The binder, a nanobody, covered a patch of a bacterial VRR-NUC domain-containing protein made up of a largely hydrophobic strand, the helices beside it and nearby loops, with acidic side chains along part of that surface.

Target sequence: MSLEKALEKRLTNEVKKMKGLALKFWCVSFTGFPDRVVLIPLGKIFFIEFKDTGKKLSKRQELVHKLLIKLGFQVWVIDTQELLTGFLNAAKG

Starting nanobody: DVQLQASGGGSVQAGGSLRLSCVASQNLDRFIYLGWYRQVPGSQRERVALIFEGKPKYAGSVEGRFTISRDNAKNSIYLQMNNLKPEDSAVYYCRASGPLIYWGQGTQVTVSS

A model of the two together, with the target as the first chain:
């Protein structure tokens, strides 16, 4: 199982334990959007981009991530199990 | 908005030591993952050392020889490399991550036999 698939499976399972949803997201009219949305009780929303270790974001992805952060949303780029743990801990708090 | 400046690379004979430094433009406590990676031409970057949740971790090939550390007052991450081997030759990249991933520009380490 690839690293990305393992990270995705773990994310989905752990978010479900928090009574949330981890959804694959695709925006028809807007390229470069993060590929996962995490929705957690009390209106918490997080955008997740999974990458293989060492792979760079495209320039379009970088611009979209900056836009989302400017709008006040959290965007996480995750390419290790340690970072996923960090995200899950942050999402619980 | 985060910049990492790596330095300290150079050429050294096998068995020698080098200390790499990486200065961040922001306080290191902002990040949840600090690390050093290395890359030889034609290969993917590989993880060498990291600090996560206050604990260092190392690749097996460098354990016992390399030490990662940090100095919050200087916004700096270090890699002390002892008993260097020719197979340690690579470009070394520092990294600070969480929620986003930031990379340093790299510093070349060359170990000659």
């Amino acid at each position: 199982m690839s690293l990305e698939k393992a990270l995705e499976k773990r994310l989905t399972n752990e978010v479900k334990k928090m009574k949330g949803l981890a959804l694959k997201f695709w925006c028809v009219s807007f390229t470069g959007f993060p590929d996962r949305v995490v929705l957690i009780p009390l209106g918490k929303i997080f955008f997740i981009e999974f990458k293989d270790t060492g792979k760079k974001l495209s320039k379009r992805q970088e611009l979209v991530h900056k836009l989302l952060i400017k709008l006040g949303f959290q965007v996480w780029v995750i390419d290790t199990q340690e970072l996923l743990t960090g995200f899950l801990n942050a999402a619980k708090g | 908005d985060v910049q990492l400046q790596a330095s300290g690379g150079g050429s050294v004979q096998a068995g020698g030591s080098l200390r790499l430094s990486c200065v961040a433009s922001q306080n290191l406590d902002r990040f949840i993952y600090l690390g050093w990676y290395r890359q030889v031409p034609g290969s993917q970057r590989e993880r060498v050392a990291l600090i996560f949740e206050g604990k260092p971790k190392y690749a097996g090939s460098v354990e016992g020889r390399f030490t990662i550390s940090r100095d919050n007052a200087k916004n700096s991450i270090y890699l002390q490399m002892n008993n260097l081997k020719p197979e340690d030759s690579a470009v070394y990249y520092c990294r600070a991550s969480g929620p986003l991933i930031y990379w340093g520009q790299g510093t070349q380490v060359t170990v000659s036999s």

Residues are numbered sequentially along each chain, not by an antibody scheme, and every replacement was in the nanobody. Nothing was measured in a lab: both the structures and the effect assigned to each mutant came from computation. Each mutant was built on, and compared with, the working design, meaning the best one up to that point.

## Mutant 1: F52T+P99F

F52 in CDR2 lay against target E82 and T85, while P99 in CDR3 rested on target W76 and made a backbone hydrogen bond with V77. Predicted binding was far weaker, and the pair was dropped. No reliable binding arrangement emerged, so there were no new contacts to interpret, and neither replacement could be singled out.

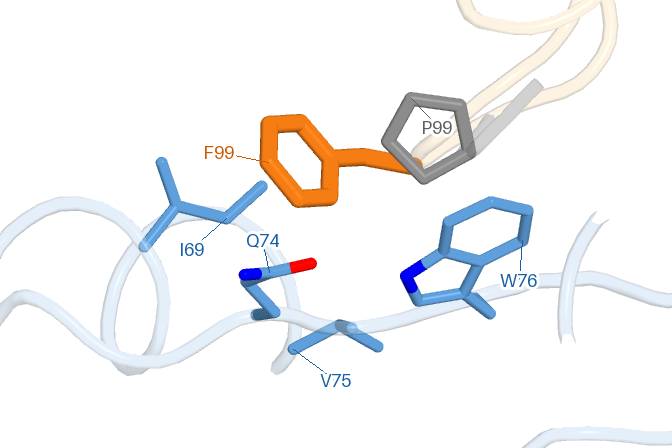
P99F near target I69, V75 and W76, with the old side chain gray, the new one orange and target residues blue. Each close-up shows one of several predicted models, with close polar atoms joined by dashes; the discussion ignores those that don't recur across predictions.

## Mutant 2: I32H

I32 in CDR1 touched target W76, L83 and G86. Histidine was predicted to diminish binding sharply, so isoleucine stayed. H32 reached only W76. A polar ring probably suited this greasy spot less well than a branched aliphatic side chain.

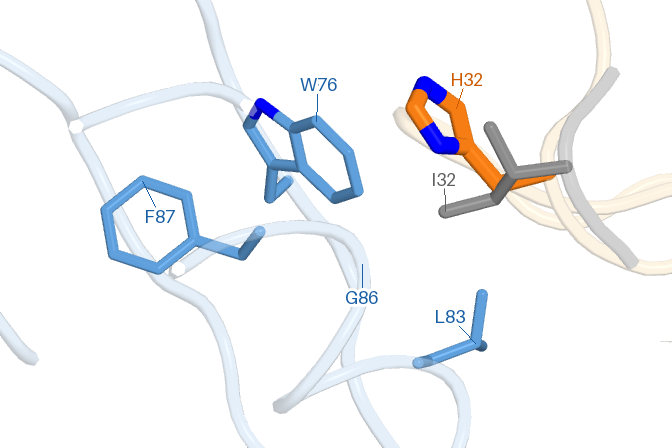
I32H beside target W76, L83 and G86.

## Mutant 3: G98S

G98 in CDR3 only grazed target W76 and L83. With serine, predicted binding was weaker, and glycine was retained. S98 did contact W76, but the loop may have needed the tight fit or the backbone angles that glycine allows.

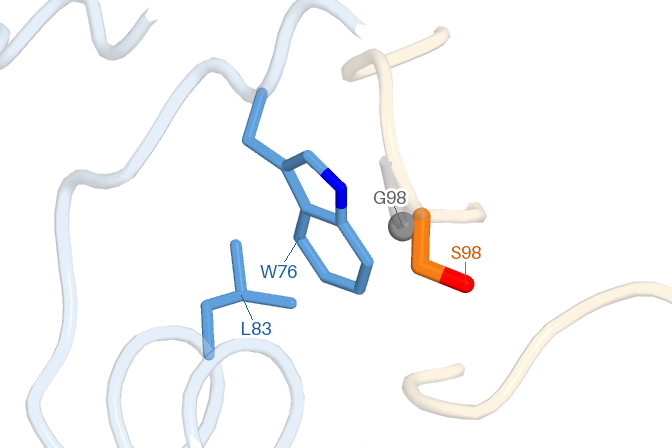
G98S with target W76 and L83.

## Mutant 4: K57L

K57 in CDR2 formed a salt bridge with target E82. Leucine gave much weaker predicted binding and was rejected. The complex could not be modelled with confidence. Removing a positive charge near an acidic residue may have contributed, though that did not show that the bridge itself was essential.

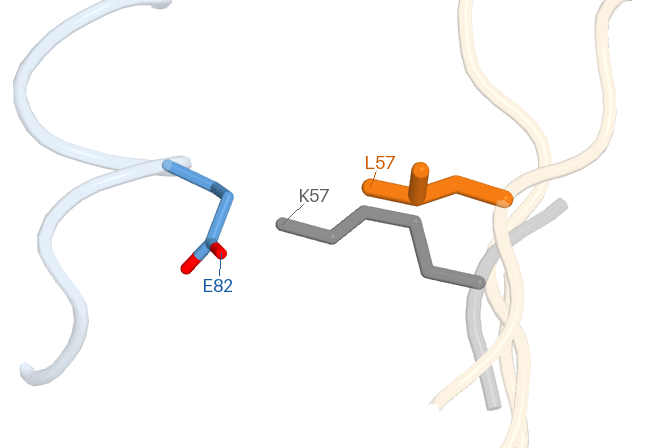
K57L near target E82.

## Mutant 5: S97A

S97 in CDR3 sat against target L83. Alanine was predicted to boost binding, and this mutant became the working design. A97 touched the same leucine, so the likely gain was a better chemical match: a methyl group facing a hydrophobic neighbor, with no hydroxyl to bury.

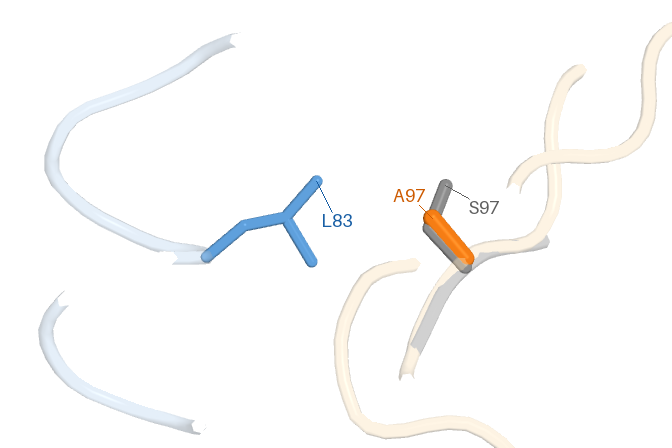
S97A next to target L83.

## Mutant 6: I32T+P99Y

I32 contacted target W76, L83 and G86, and P99 touched W76 while bonding to the V77 backbone. Predicted binding fell steeply, and neither replacement was kept. The mutant had no trustworthy placement on the target. Both replacements brought hydroxyls to a hydrophobic surface, a possible cause, but their effects could not be separated.

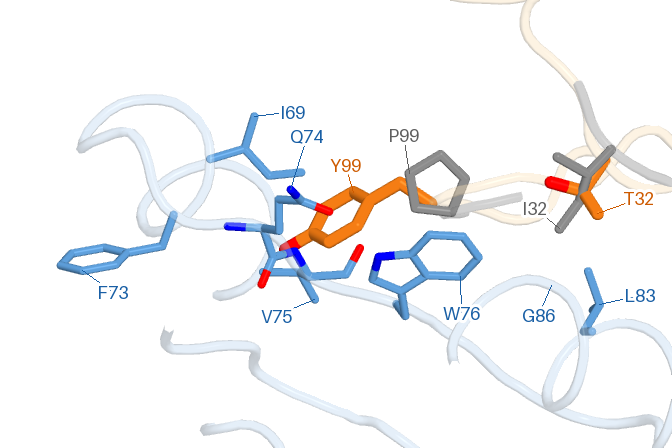
I32T+P99Y overlaid on the working design's pose, near target V75, W76, L83 and G86.

## Mutant 7: Y33F+A97G

Y33 in CDR1 leaned on target E82 and L83, and A97 also met L83. Together the replacements were predicted to diminish binding and were set aside. F33 preserved both contacts, whereas G97 hardly reached L83. Losing the methyl group was a plausible cost, although the missing tyrosine hydroxyl could also have mattered.

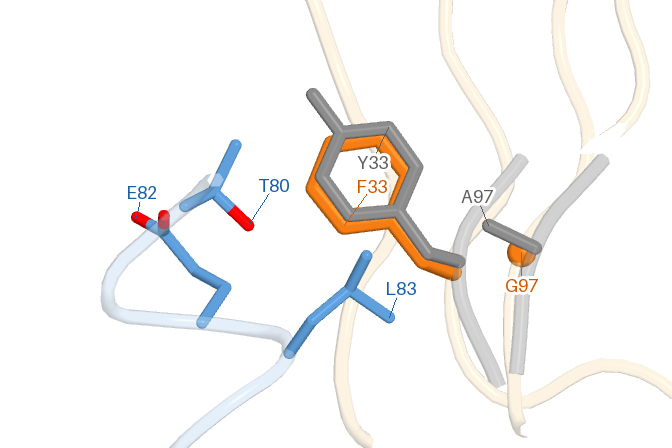
Y33F+A97G with target T80, E82 and L83.

## Mutant 8: G98H

G98 had only marginal contact with target W76 and L83. Predicted binding was far weaker with histidine, which was discarded. H98 lay on W76, while the binder's P99 moved from W76 to target I69 and L100 picked up target H65 and K66. The ring seemed to push CDR3 out of its seat.

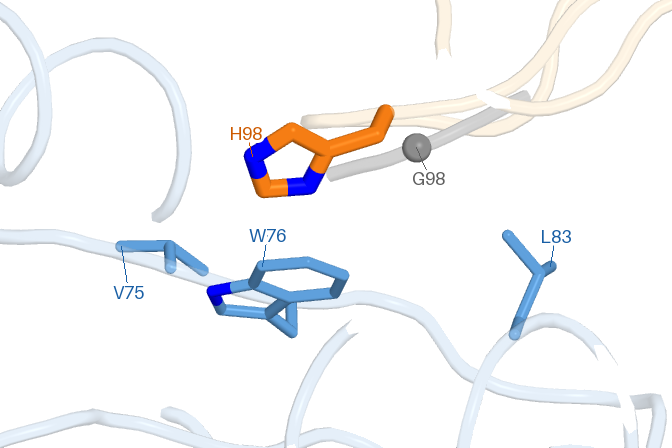
G98H among target V75, W76 and L83.

## Mutant 9: D29N+L50F

D29 in CDR1 had no consistent target contact, and L50 in CDR2 just brushed target E82. Predicted binding was stronger, so both replacements entered the working design. F50 settled against E82, while N29 still had no regular partner. The larger ring may have filled a gap, or shedding a negative charge may have helped near an acidic patch; neither was tested alone. The binder's K57 lost its bridge to E82, so that bond was apparently dispensable here.

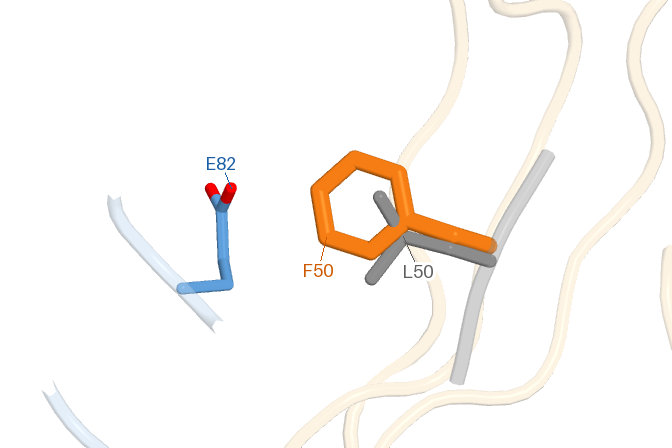
L50F beside target E82.

## Mutant 10: R95K

R95, at the base of CDR3, made a salt bridge with target D79. Lysine was predicted to boost binding and was carried forward. K95 kept the bridge, and the binder's framework R45 gained contact with target G54. The slimmer side chain perhaps let the surfaces settle closer together while preserving the charge pair.

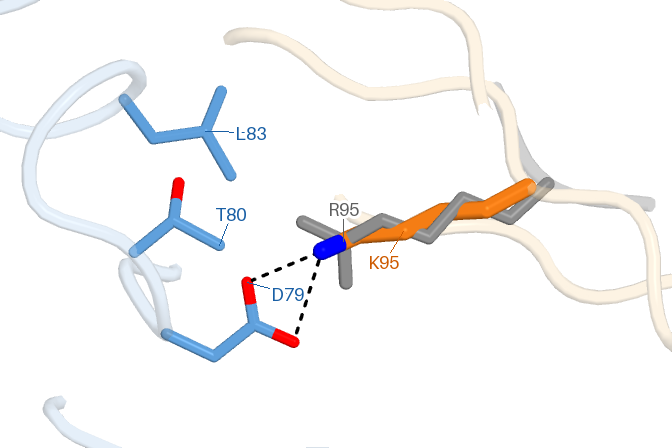
R95K with target D79, T80 and L83.

## Mutant 11: Y33H+F50K

Both rings touched target E82, and Y33 also reached L83. The combination had much weaker predicted binding and went no further. K50 contacted E82 and formed a salt bridge with it, but H33 held only L83, and the binder's F52 lost target G86. The added charge pair seemingly could not make up for reduced aromatic packing.

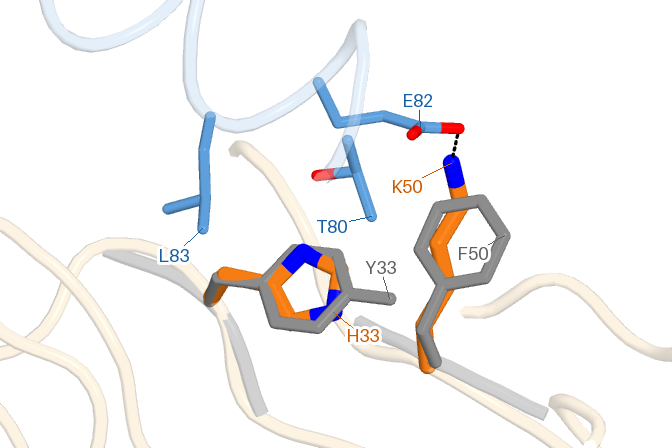
Y33H+F50K around target E82 and L83.

## Mutant 12: I101R

I101 in CDR3 nestled against target V77, D79 and L83. Arginine was predicted to diminish binding and was not adopted. R101 touched target K51 and V77, hydrogen-bonded to the D52 and K55 backbones and formed a salt bridge with D79. However, it gave up L83, and the binder's W103 lost target G54. The new polar bonds probably did not repay the lost hydrophobic fit.

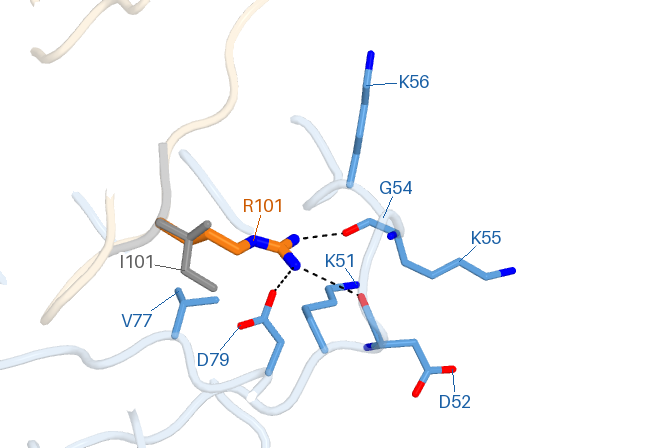
I101R among target K51, D52, K55, V77 and D79.

## Mutant 13: Y33W

Y33 lay across target E82 and L83. Tryptophan weakened predicted binding, leaving tyrosine in place. W33 contacted L83 but not E82, which suggested that the bulkier indole could not sit the way tyrosine did.

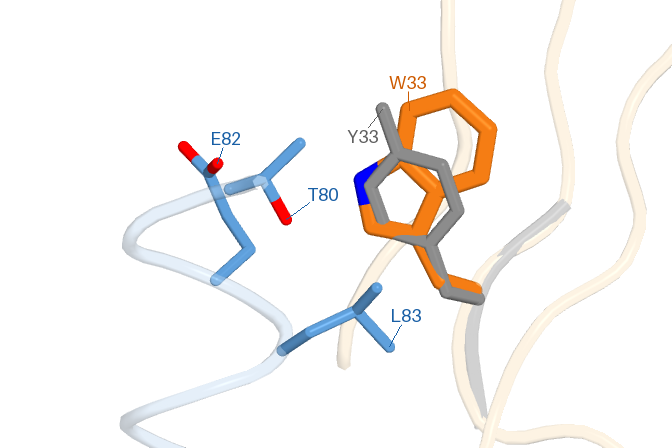
Y33W near target T80, E82 and L83.

## Mutant 14: I32V

I32 spanned target W76, L83 and G86. Predicted binding was essentially unchanged with valine, and the working design kept isoleucine. V32 touched only W76, just as H32 had. Lost contacts alone therefore did not explain the histidine result; staying compact and nonpolar probably mattered more.

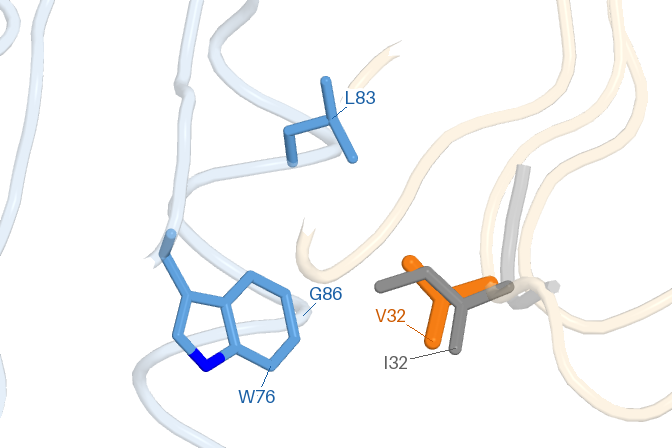
I32V with target W76, L83 and G86.

## Mutant 15: F50M+G98W

F50 rested on target E82, and G98 skimmed W76 and L83. This pair was predicted to diminish binding greatly and was abandoned. M50 still met E82, and W98 spread over target W76, G86 and A90. The binder's Y33 gained target T80 and K57 regained its E82 bridge, but I32 lost all its target contacts. Tryptophan appeared to displace I32, in line with the other replacements of G98, though methionine may have contributed.

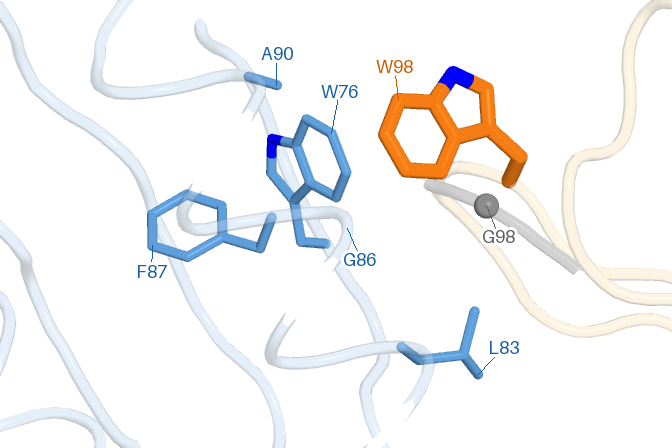
G98W with target W76, L83, G86 and A90.

## Mutant 16: P99F+L100V

P99 touched target W76 and bonded to the V77 backbone, while its CDR3 neighbor L100 covered target I69 and V75. Predicted binding came out weaker, so both original residues remained. F99 kept proline's interactions, but V100 made no lasting contact, and the binder's I32 and F52 both lost target G86. Valine was probably too short, although losing proline's rigidity could also have hurt.

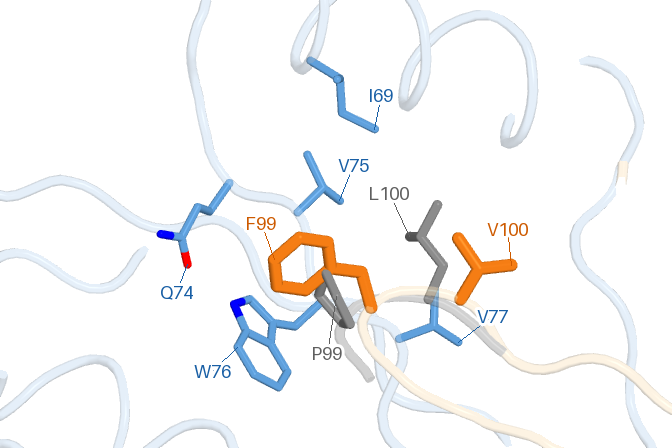
P99F+L100V along target I69, V75, W76 and V77.

## Mutant 17: F50Y+P99V

F50 sat on target E82, and P99 engaged target W76 and the V77 backbone. The two replacements were predicted to diminish binding and were left out. Y50 stayed against E82 and added a hydrogen bond to it, V99 preserved proline's interactions, and the binder's F52 lost target G86. These contacts did not clearly explain the decline.

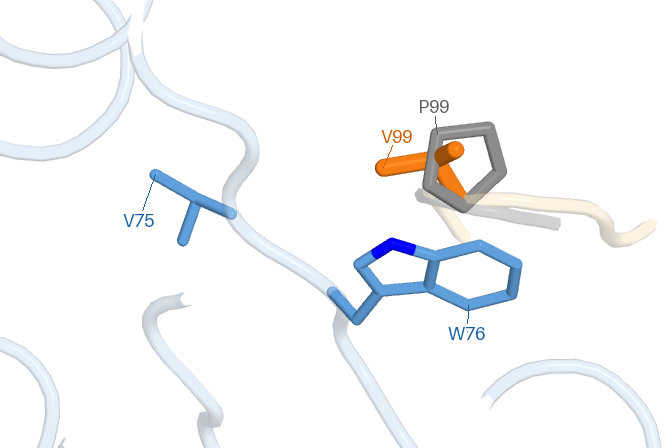
P99V next to target V75 and W76.

## The resulting design

The best design overall was mutant 10, carrying D29N+L50F+R95K+S97A. Its predicted binding was far stronger than that of the starting nanobody, and its interface was modelled with confidence.

Final nanobody: DVQLQASGGGSVQAGGSLRLSCVASQNLNRFIYLGWYRQVPGSQRERVAFIFEGKPKYAGSVEGRFTISRDNAKNSIYLQMNNLKPEDSAVYYCKAAGPLIYWGQGTQVTVSS

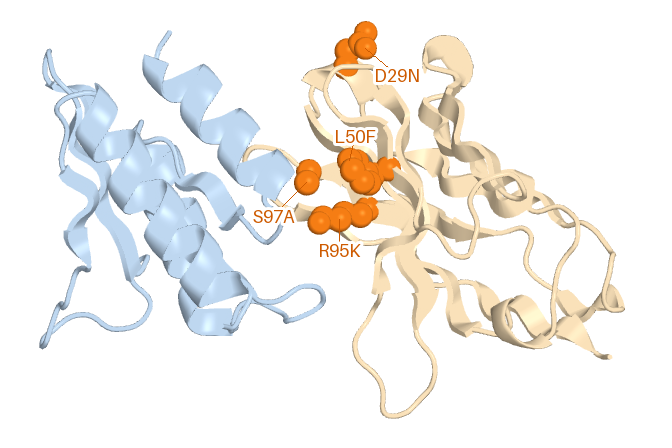
The whole final complex, with the target pale blue, the binder pale orange and side chains that differ from the start shown as orange spheres.

## What the predictions favored

On the hydrophobic surface formed by target I69, V75, W76, V77 and L83, the predictions favored closely fitting nonpolar side chains. In the binder these were isoleucine or valine at 32, alanine at 97, leucine at 100 and isoleucine at 101. Glycine was preferred at 98, and P99 tied CDR3 to the target strand through a backbone hydrogen bond. Every mutant lacking that proline had weaker predicted binding, but each also carried another replacement.

At the acidic edge, the favored design paired binder K95 with target D79 and binder R47 with target E82, and surrounded E82 with the rings of Y33, F50 and F52. Around the rim, binder E53 hydrogen-bonded to target N89, while framework Y37, R45 and W103 covered target T53 and G54.

The predictions argued against adding a side chain at binder position 98, and against histidine at 32, tryptophan at 33, leucine at 57 and arginine at 101. They also discouraged trading snug packing for extra salt bridges or hydrogen bonds, since several mutants gained such bonds and still had weaker predicted binding.